# Substitutions in a minibinder against a Haloarculaceae thioredoxin domain-containing protein

Target sequence: MDTKTEHSVQTVETRDELDDVLATADRVLVMVRTTGCTICKSMEPILDIAAKATDATVVVFNPKHDLDAVEAFDVRSVPTFLLFADGDLIHRRADGFVPAEELIEFTESGSESDV

Starting binder sequence: DNASERAMNRFIYTLALPMLRYAYKKIAKLARENRGDEYLMKDYEMKLSALKNLIKSVKYAIRKEKPGAGEIFAKLYDVVKIFLQ

Predicted complex (target, then binder):
């Protein structure tokens, strides 16, 4: 019985947890959020659509007190979307809401092997 | 069987549209009733924009026969609950 799939949105709370995911997955979409972010909450169903529609691992990251992580990814607003390929940050987007079609296009963009 | 799964997902996503439209209409009414309150209006405008984009995303999921409608419907319902509390 296969009750766990790669198509599930993962939540990480620390930089170490995020780094573990980045080390193990080929393509990772990260939504950076804060606690109480209503816009971020409304993105959760959209993240699920993207997770099920693409081969990317989809992660929600709340850095909380980790200001070094905020600085490292140049996060100035939430939600911020980061796309990693083979552990390297290749695209960034901080435009507020992202509808599912645009998020899927973002997640699949800039493929090193296909484009 | 994949056709059956796609049909079920399409059906569930289709059920989400009246729920989201109801939430949109309710918040639009609140916005009209509270036009003089800049803080409430900012909150309502953000929620209306989010609901418009969620409706757009559900319509996309229906058109492209995206999977996972059951789990996604549950999260859409949670968003509506939060927006209307």
């Amino acid at each position: 019985m296969d009750t766990k799939t790669e198509h599930s949105v993962q939540t990480v709370e620390t930089r170490d947890e995020l780094d573990d995911v980045l080390a193990t997955a080929d393509r990772v979409l990260v939504m950076v959020r804060t606690t109480g972010c209503t816009i971020c909450k409304s993105m959760e169903p959209i993240l699920d659509i993207a997770a099920k529609a693409t081969d990317a691992t989809v992660v929600v990251f709340n850095p909380k007190h980790d200001l070094d992580a905020v600085e490292a990814f140049d996060v100035r607003s939430v939600p911020t979307f980061l796309l990693f390929a083979d552990g390297d940050l290749i695209h960034r987007r901080a435009d507020g809401f992202v509808p599912a079609e645009e998020l899927i296009e973002f997640t699949e963009s800039g493929s090193e092997s296909d484009v | 069987d994949n056709a059956s799964e796609r049909a079920m997902n399409r059906f569930i996503y289709t059920l989400a549209l009246p729920m989201l439209r109801y939430a949109y209409k309710k918040i639009a009414k609140l916005a009209r009733e509270n036009r003089g309150d800049e803080y409430l209006m900012k909150d309502y405008e953000m929620k209306l924009s989010a609901l418009k984009n969620l409706i757009k995303s559900v319509k996309y999921a229906i058109r492209k026969e995206k999977p996972g409608a059951g789990e996604i419907f549950a999260k859409l319902y949670d968003v509506v609950k939060i927006f209307l509390q």

The target is a thioredoxin domain-containing protein from Haloarculaceae. The site comprises its helical residues between Thr38 and Ala53, a loop bearing Phe97 and Pro99, and a helix bearing Ala100, Glu101 and Ile104. The 85-residue minibinder meets this surface with its second and third helices and the loop between them. All structures here are computed, and every outcome is inferred from them without any measurement.

## Step 1: L76W

The L76W variant is predicted to bind far more weakly than the starting design. Leu76, on the binder's third helix, rests against target Pro45, whereas the tryptophan variant cannot be placed reliably. The indole is probably too large for the space between the helices.

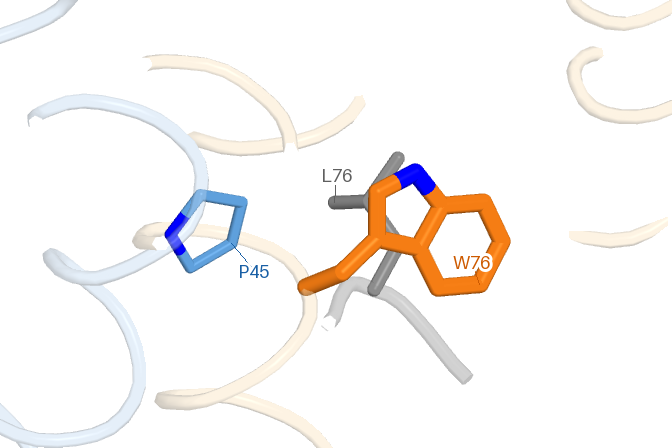
L76W laid onto the earlier pose beside target Pro45, with the old side chain gray, the new one orange and the target blue. Dashes in these pictures mark polar contacts in a single prediction; some don't hold up in repeat predictions, and the text doesn't count them.

## Step 2: M46F

M46F ranks far worse than the start. On the second helix, both side chains touch target Thr38 and Ile39, although binder Val79 loses its contact with target Lys41. A rigid ring may fit less well than flexible methionine, but the contacts hardly explain so large a drop.

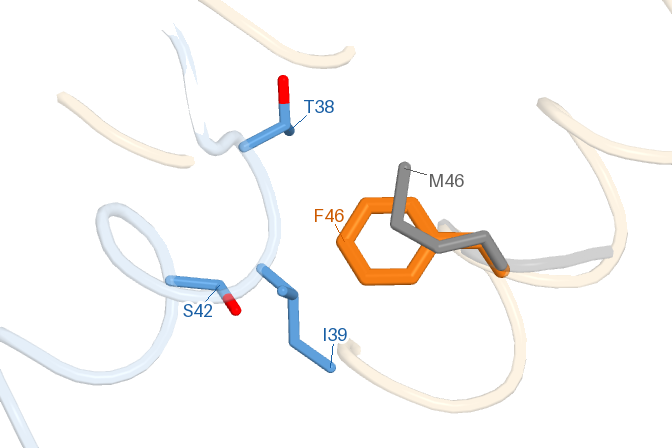
M46F with target Thr38, Ile39 and Ser42.

## Step 3: G68Q

With G68Q, the design is expected to be a weaker binder. Gly68, in the binder's loop, only grazes target Lys52, while glutamine lies against it. Binder Ser49 also gains target Phe97, and binder Phe83 loses target Ser42. The contacts give no clear cause; the loop may need glycine's backbone freedom.

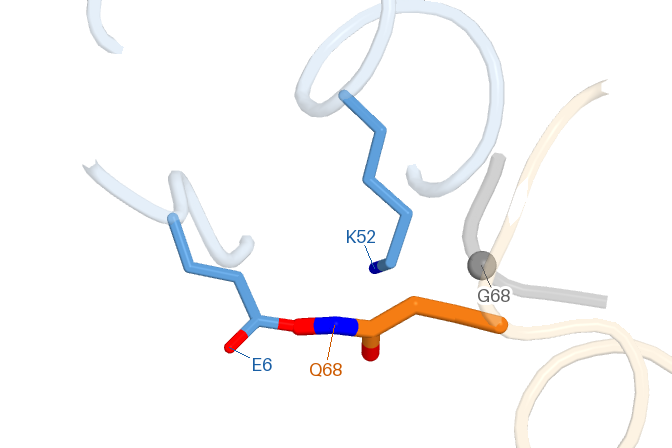
G68Q with target Glu6 and Lys52.

## Step 4: A50S

A50S ranks about level with the start and is not kept. Serine, like alanine, meets target Phe97 from the second helix, so a hydroxyl on this small side chain appears to make little difference. Binder Phe83 again loses target Ser42, suggesting that this contact is dispensable.

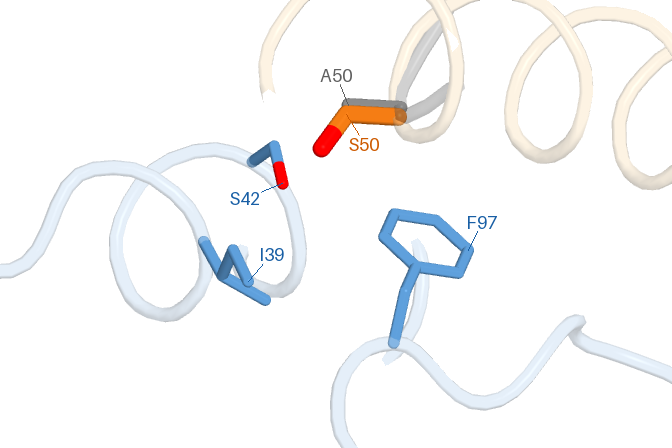
A50S with target Ile39, Ser42 and Phe97.

## Step 5: E71Q

E71Q leaves predicted binding essentially unchanged and is set aside. The salt bridge from Glu71, on the third helix, to target Lys52 becomes a hydrogen bond. Binder Ser57 gains target Ile46, while binder Phe83 loses target Ser42. A neutral polar partner apparently serves the lysine about as well as a charged one.

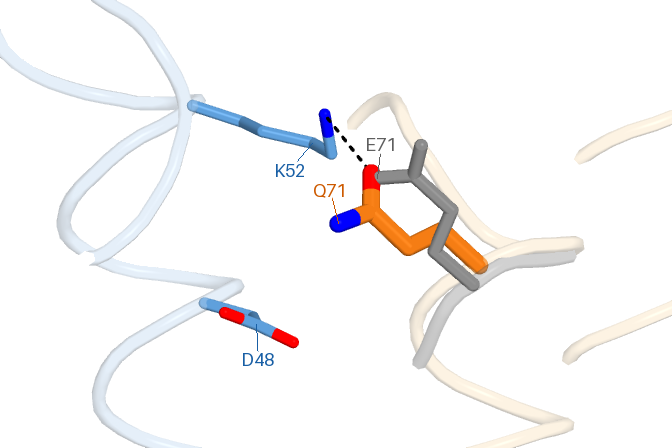
E71Q with target Asp48 and Lys52.

## Step 6: Y60L

Y60L underperforms the start by a wide margin in silico. Tyr60, on the second helix, lies across target Glu101 and Ile104, and with leucine the binding mode becomes uncertain. Leucine probably lacks the reach and flat face needed to cover both.

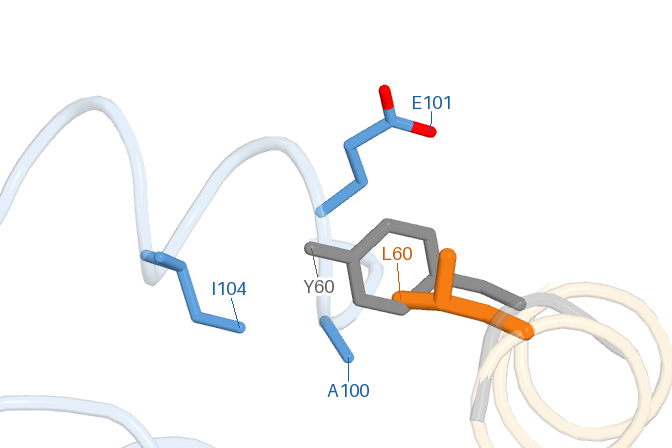
Y60L with target Ala100, Glu101 and Ile104.

## Step 7: K75M

K75M is predicted to bind much more weakly. From the third helix, Lys75 runs along target Glu44, Pro45 and Asp48, forming a salt bridge with the aspartate. Methionine still touches Pro45 and Asp48 but loses Glu44 and the bridge, which suggests that this acidic patch favors a positive charge.

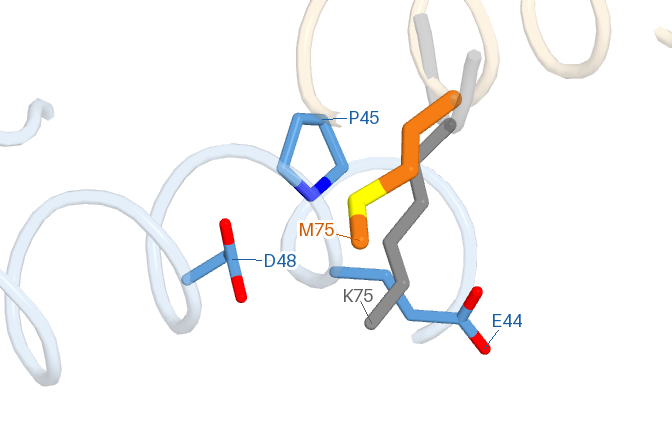
K75M with target Glu44, Pro45 and Asp48.

## Step 8: F83D

F83D ranks far below the start. Phe83, near the binder's C-terminus, covers target Thr38 and Ser42; the aspartate variant yields no dependable complex. Replacing a broad ring with a short carboxylate probably removes packing and adds a charge that is costly to bury.

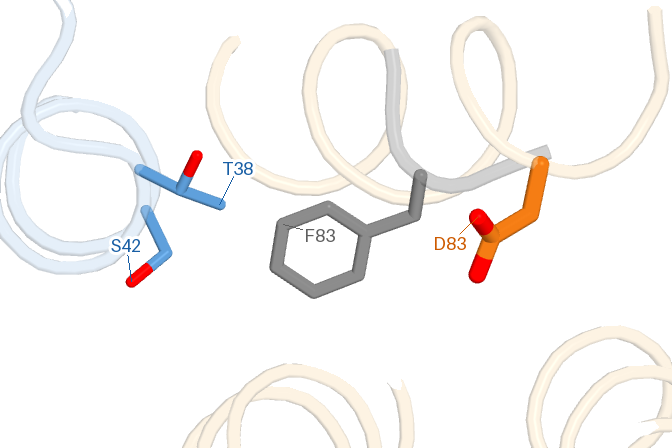
F83D laid onto the earlier pose, with target Thr38 and Ser42.

## Step 9: S57W

S57W is expected to make a much weaker binder. Ser57, on the second helix, sits against target Ala100 and hydrogen-bonds to its backbone. With tryptophan, the binder's placement is unresolved. The bulky ring presumably prevents the close approach that serine allows.

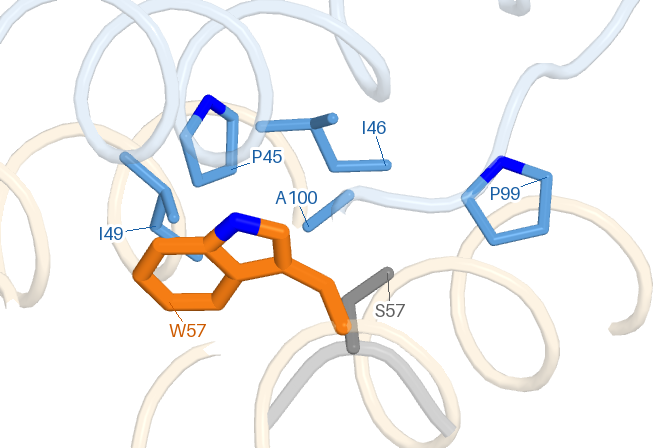
S57W laid onto the earlier pose, with target Pro45, Ile46, Ile49, Pro99 and Ala100.

## Step 10: K75I

K75I ranks far worse than the start, which remains the best design so far. Isoleucine cannot reproduce the salt bridge from binder Lys75 to target Asp48, and no trustworthy arrangement emerges. Both hydrophobic replacements thus point to the lost charge, with isoleucine's branched shape a possible further burden.

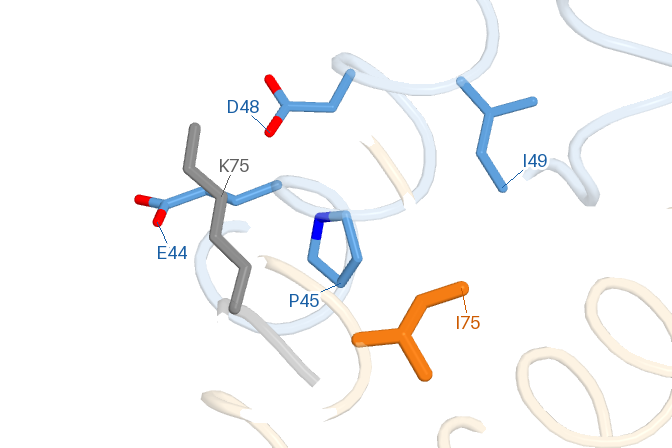
K75I laid onto the earlier pose, with target Glu44, Pro45, Asp48 and Ile49.

## Step 11: S49M

S49M is predicted to bind more tightly and is carried forward. Ser49, on the second helix, has no consistent target contact, whereas methionine reaches target Phe97. A longer nonpolar side chain probably helps by covering more of the aromatic ring. The gain comes despite binder Phe83 losing target Ser42.

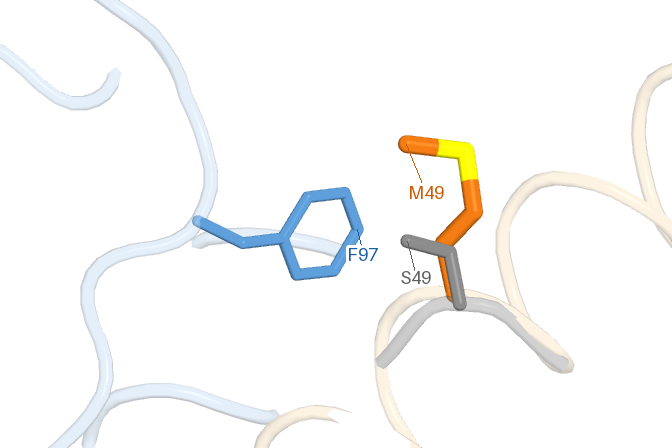
S49M with target Phe97.

## Step 12: L54Y

L54Y greatly underperforms the S49M design in silico. In that design, Leu54 on the second helix nestles against target Ser42 and Ile46; with tyrosine, the model settles on no reliable fit. The space probably cannot accommodate a longer, rigid side chain with a polar tip.

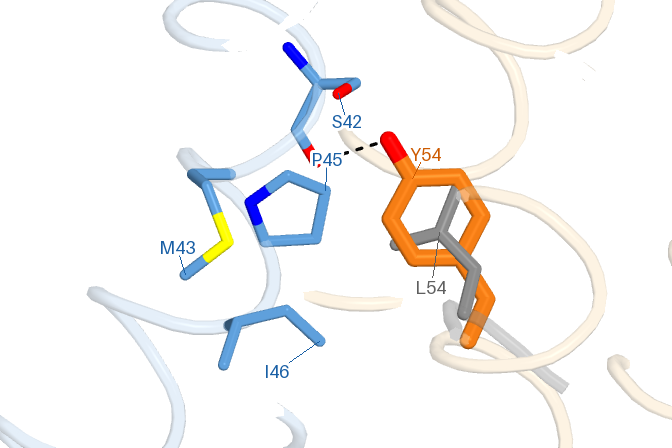
L54Y with target Ser42, Met43, Pro45 and Ile46.

## Step 13: L54R

L54R is expected to be a far weaker binder than the best design so far. Leucine's contacts with target Ser42 and Ile46 give way to an uncertain complex. Arginine, like tyrosine, is larger and more polar than leucine, so the position seems to require a compact hydrophobic residue.

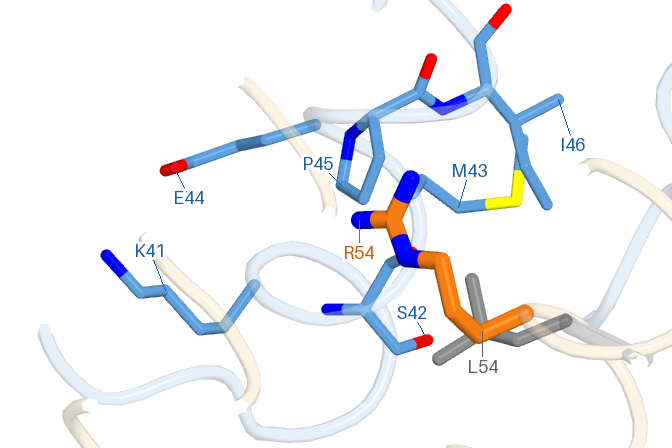
L54R laid onto the earlier pose, with target Lys41 through Ile46.

## Step 14: M49Y

M49Y ranks about the same as the best design so far, and binder Met49 stays. Tyrosine contacts target Phe97 as methionine does. Reaching the ring, which serine does not in the starting design, appears to matter more than whether the side chain is aromatic.

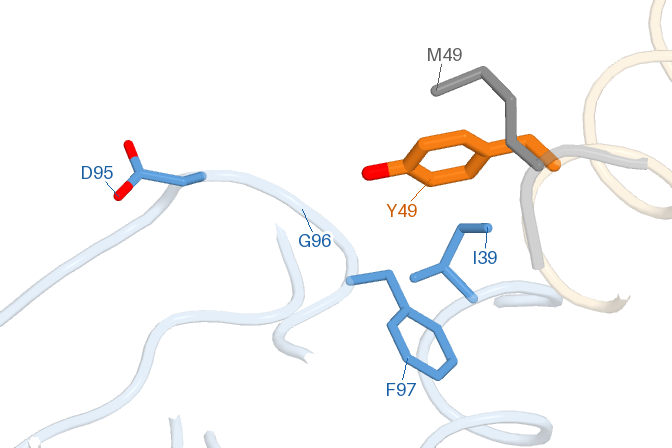
M49Y with target Ile39, Asp95, Gly96 and Phe97.

## Step 15: D78Q

D78Q makes no appreciable difference to predicted binding and is not retained. Neither side chain at this third-helix position engages the target consistently, which probably explains the tolerance. Binder Leu54 picks up a contact with target Pro45, without evident benefit.

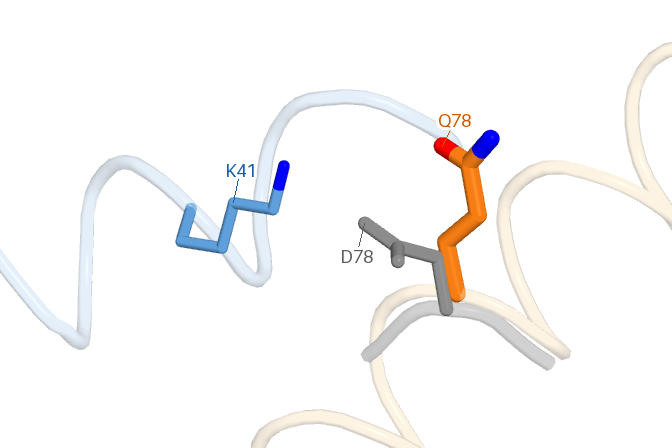
D78Q with target Lys41.

## Step 16: A50I

A50I outperforms the S49M design in silico and is added to it. Binder Ala50 touches only target Phe97, while isoleucine also reaches Ile39 and Ser42. Since serine changed little here, the gain plausibly comes from nonpolar bulk filling the gap between the target's helix and loop. Elsewhere, binder Lys75 gains target Glu44, while binder Lys56 and Val79 lose target Pro99 and Pro45, respectively.

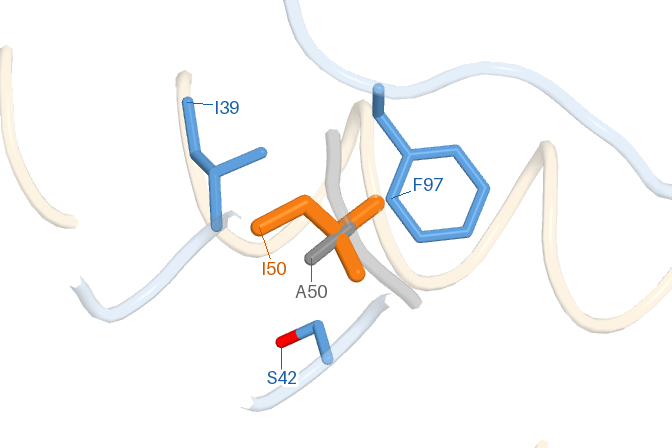
A50I with target Ile39, Ser42 and Phe97.

## Step 17: K66I

With K66I, the binder is predicted to bind more tightly than the best design so far, and the substitution is kept. Lys66, in the binder's loop, contacts only target Ala53; isoleucine meets Ile49 and Lys52 as well. It probably suits this largely nonpolar patch, and may also relieve repulsion from target Lys52.

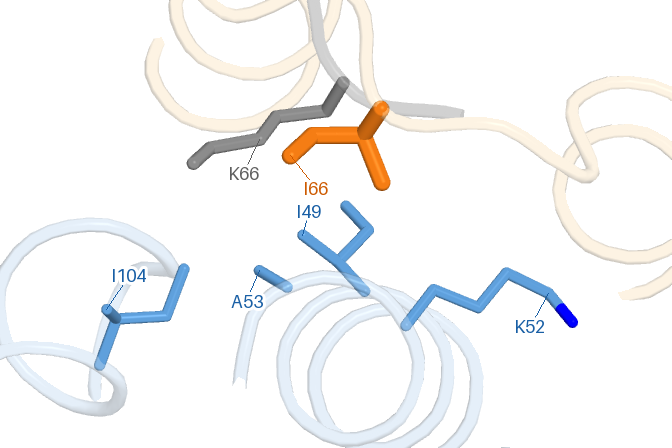
K66I with target Ile49, Lys52, Ala53 and Ile104.

## The design with S49M, A50I and K66I

The best design overall carries S49M, A50I and K66I. It ranks far better than the start, and its interface is predicted with confidence.

Final binder sequence: DNASERAMNRFIYTLALPMLRYAYKKIAKLARENRGDEYLMKDYEMKLMILKNLIKSVKYAIRKEIPGAGEIFAKLYDVVKIFLQ

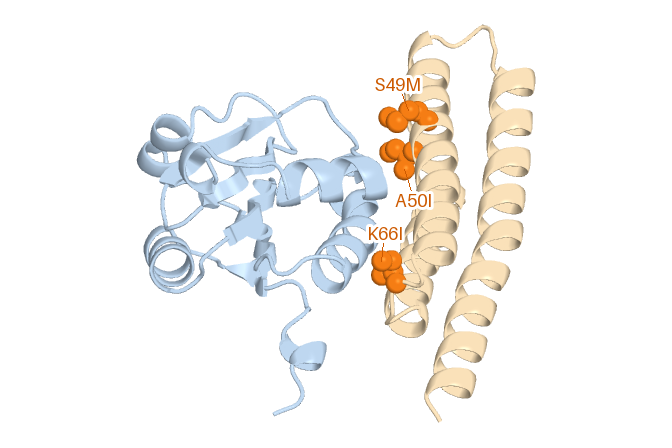
The whole final complex, with the target pale blue, the binder pale orange and the side chains changed by S49M, A50I and K66I as orange spheres.

## What the target wants from a binder

The predictions favor fuller nonpolar coverage of two target patches. Around target Phe97, they prefer isoleucine at binder position 50 and a long side chain, methionine or tyrosine, at 49. Against target Ile49 and Ala53, they prefer isoleucine to lysine at binder position 66.

Elsewhere they favor keeping the binder's existing fit: flexible Met46 against target Thr38 and Ile39, compact Leu54 against Ile46, and Leu76 against Pro45. The binder's aromatic Tyr60 and Phe83 cover opposite ends of the site. Its small Ser57 supplies a hydrogen bond to the backbone of target Ala100, and its Lys75 a positive charge for target Asp48.

Glutamine is tolerated at binder positions 71 and 78, without predicted gain. The changes to avoid, on these predictions, are large rings at 46, 54, 57 and 76, arginine at 54, aspartate at 83, leucine at 60, glutamine in place of Gly68, and hydrophobic replacement of Lys75.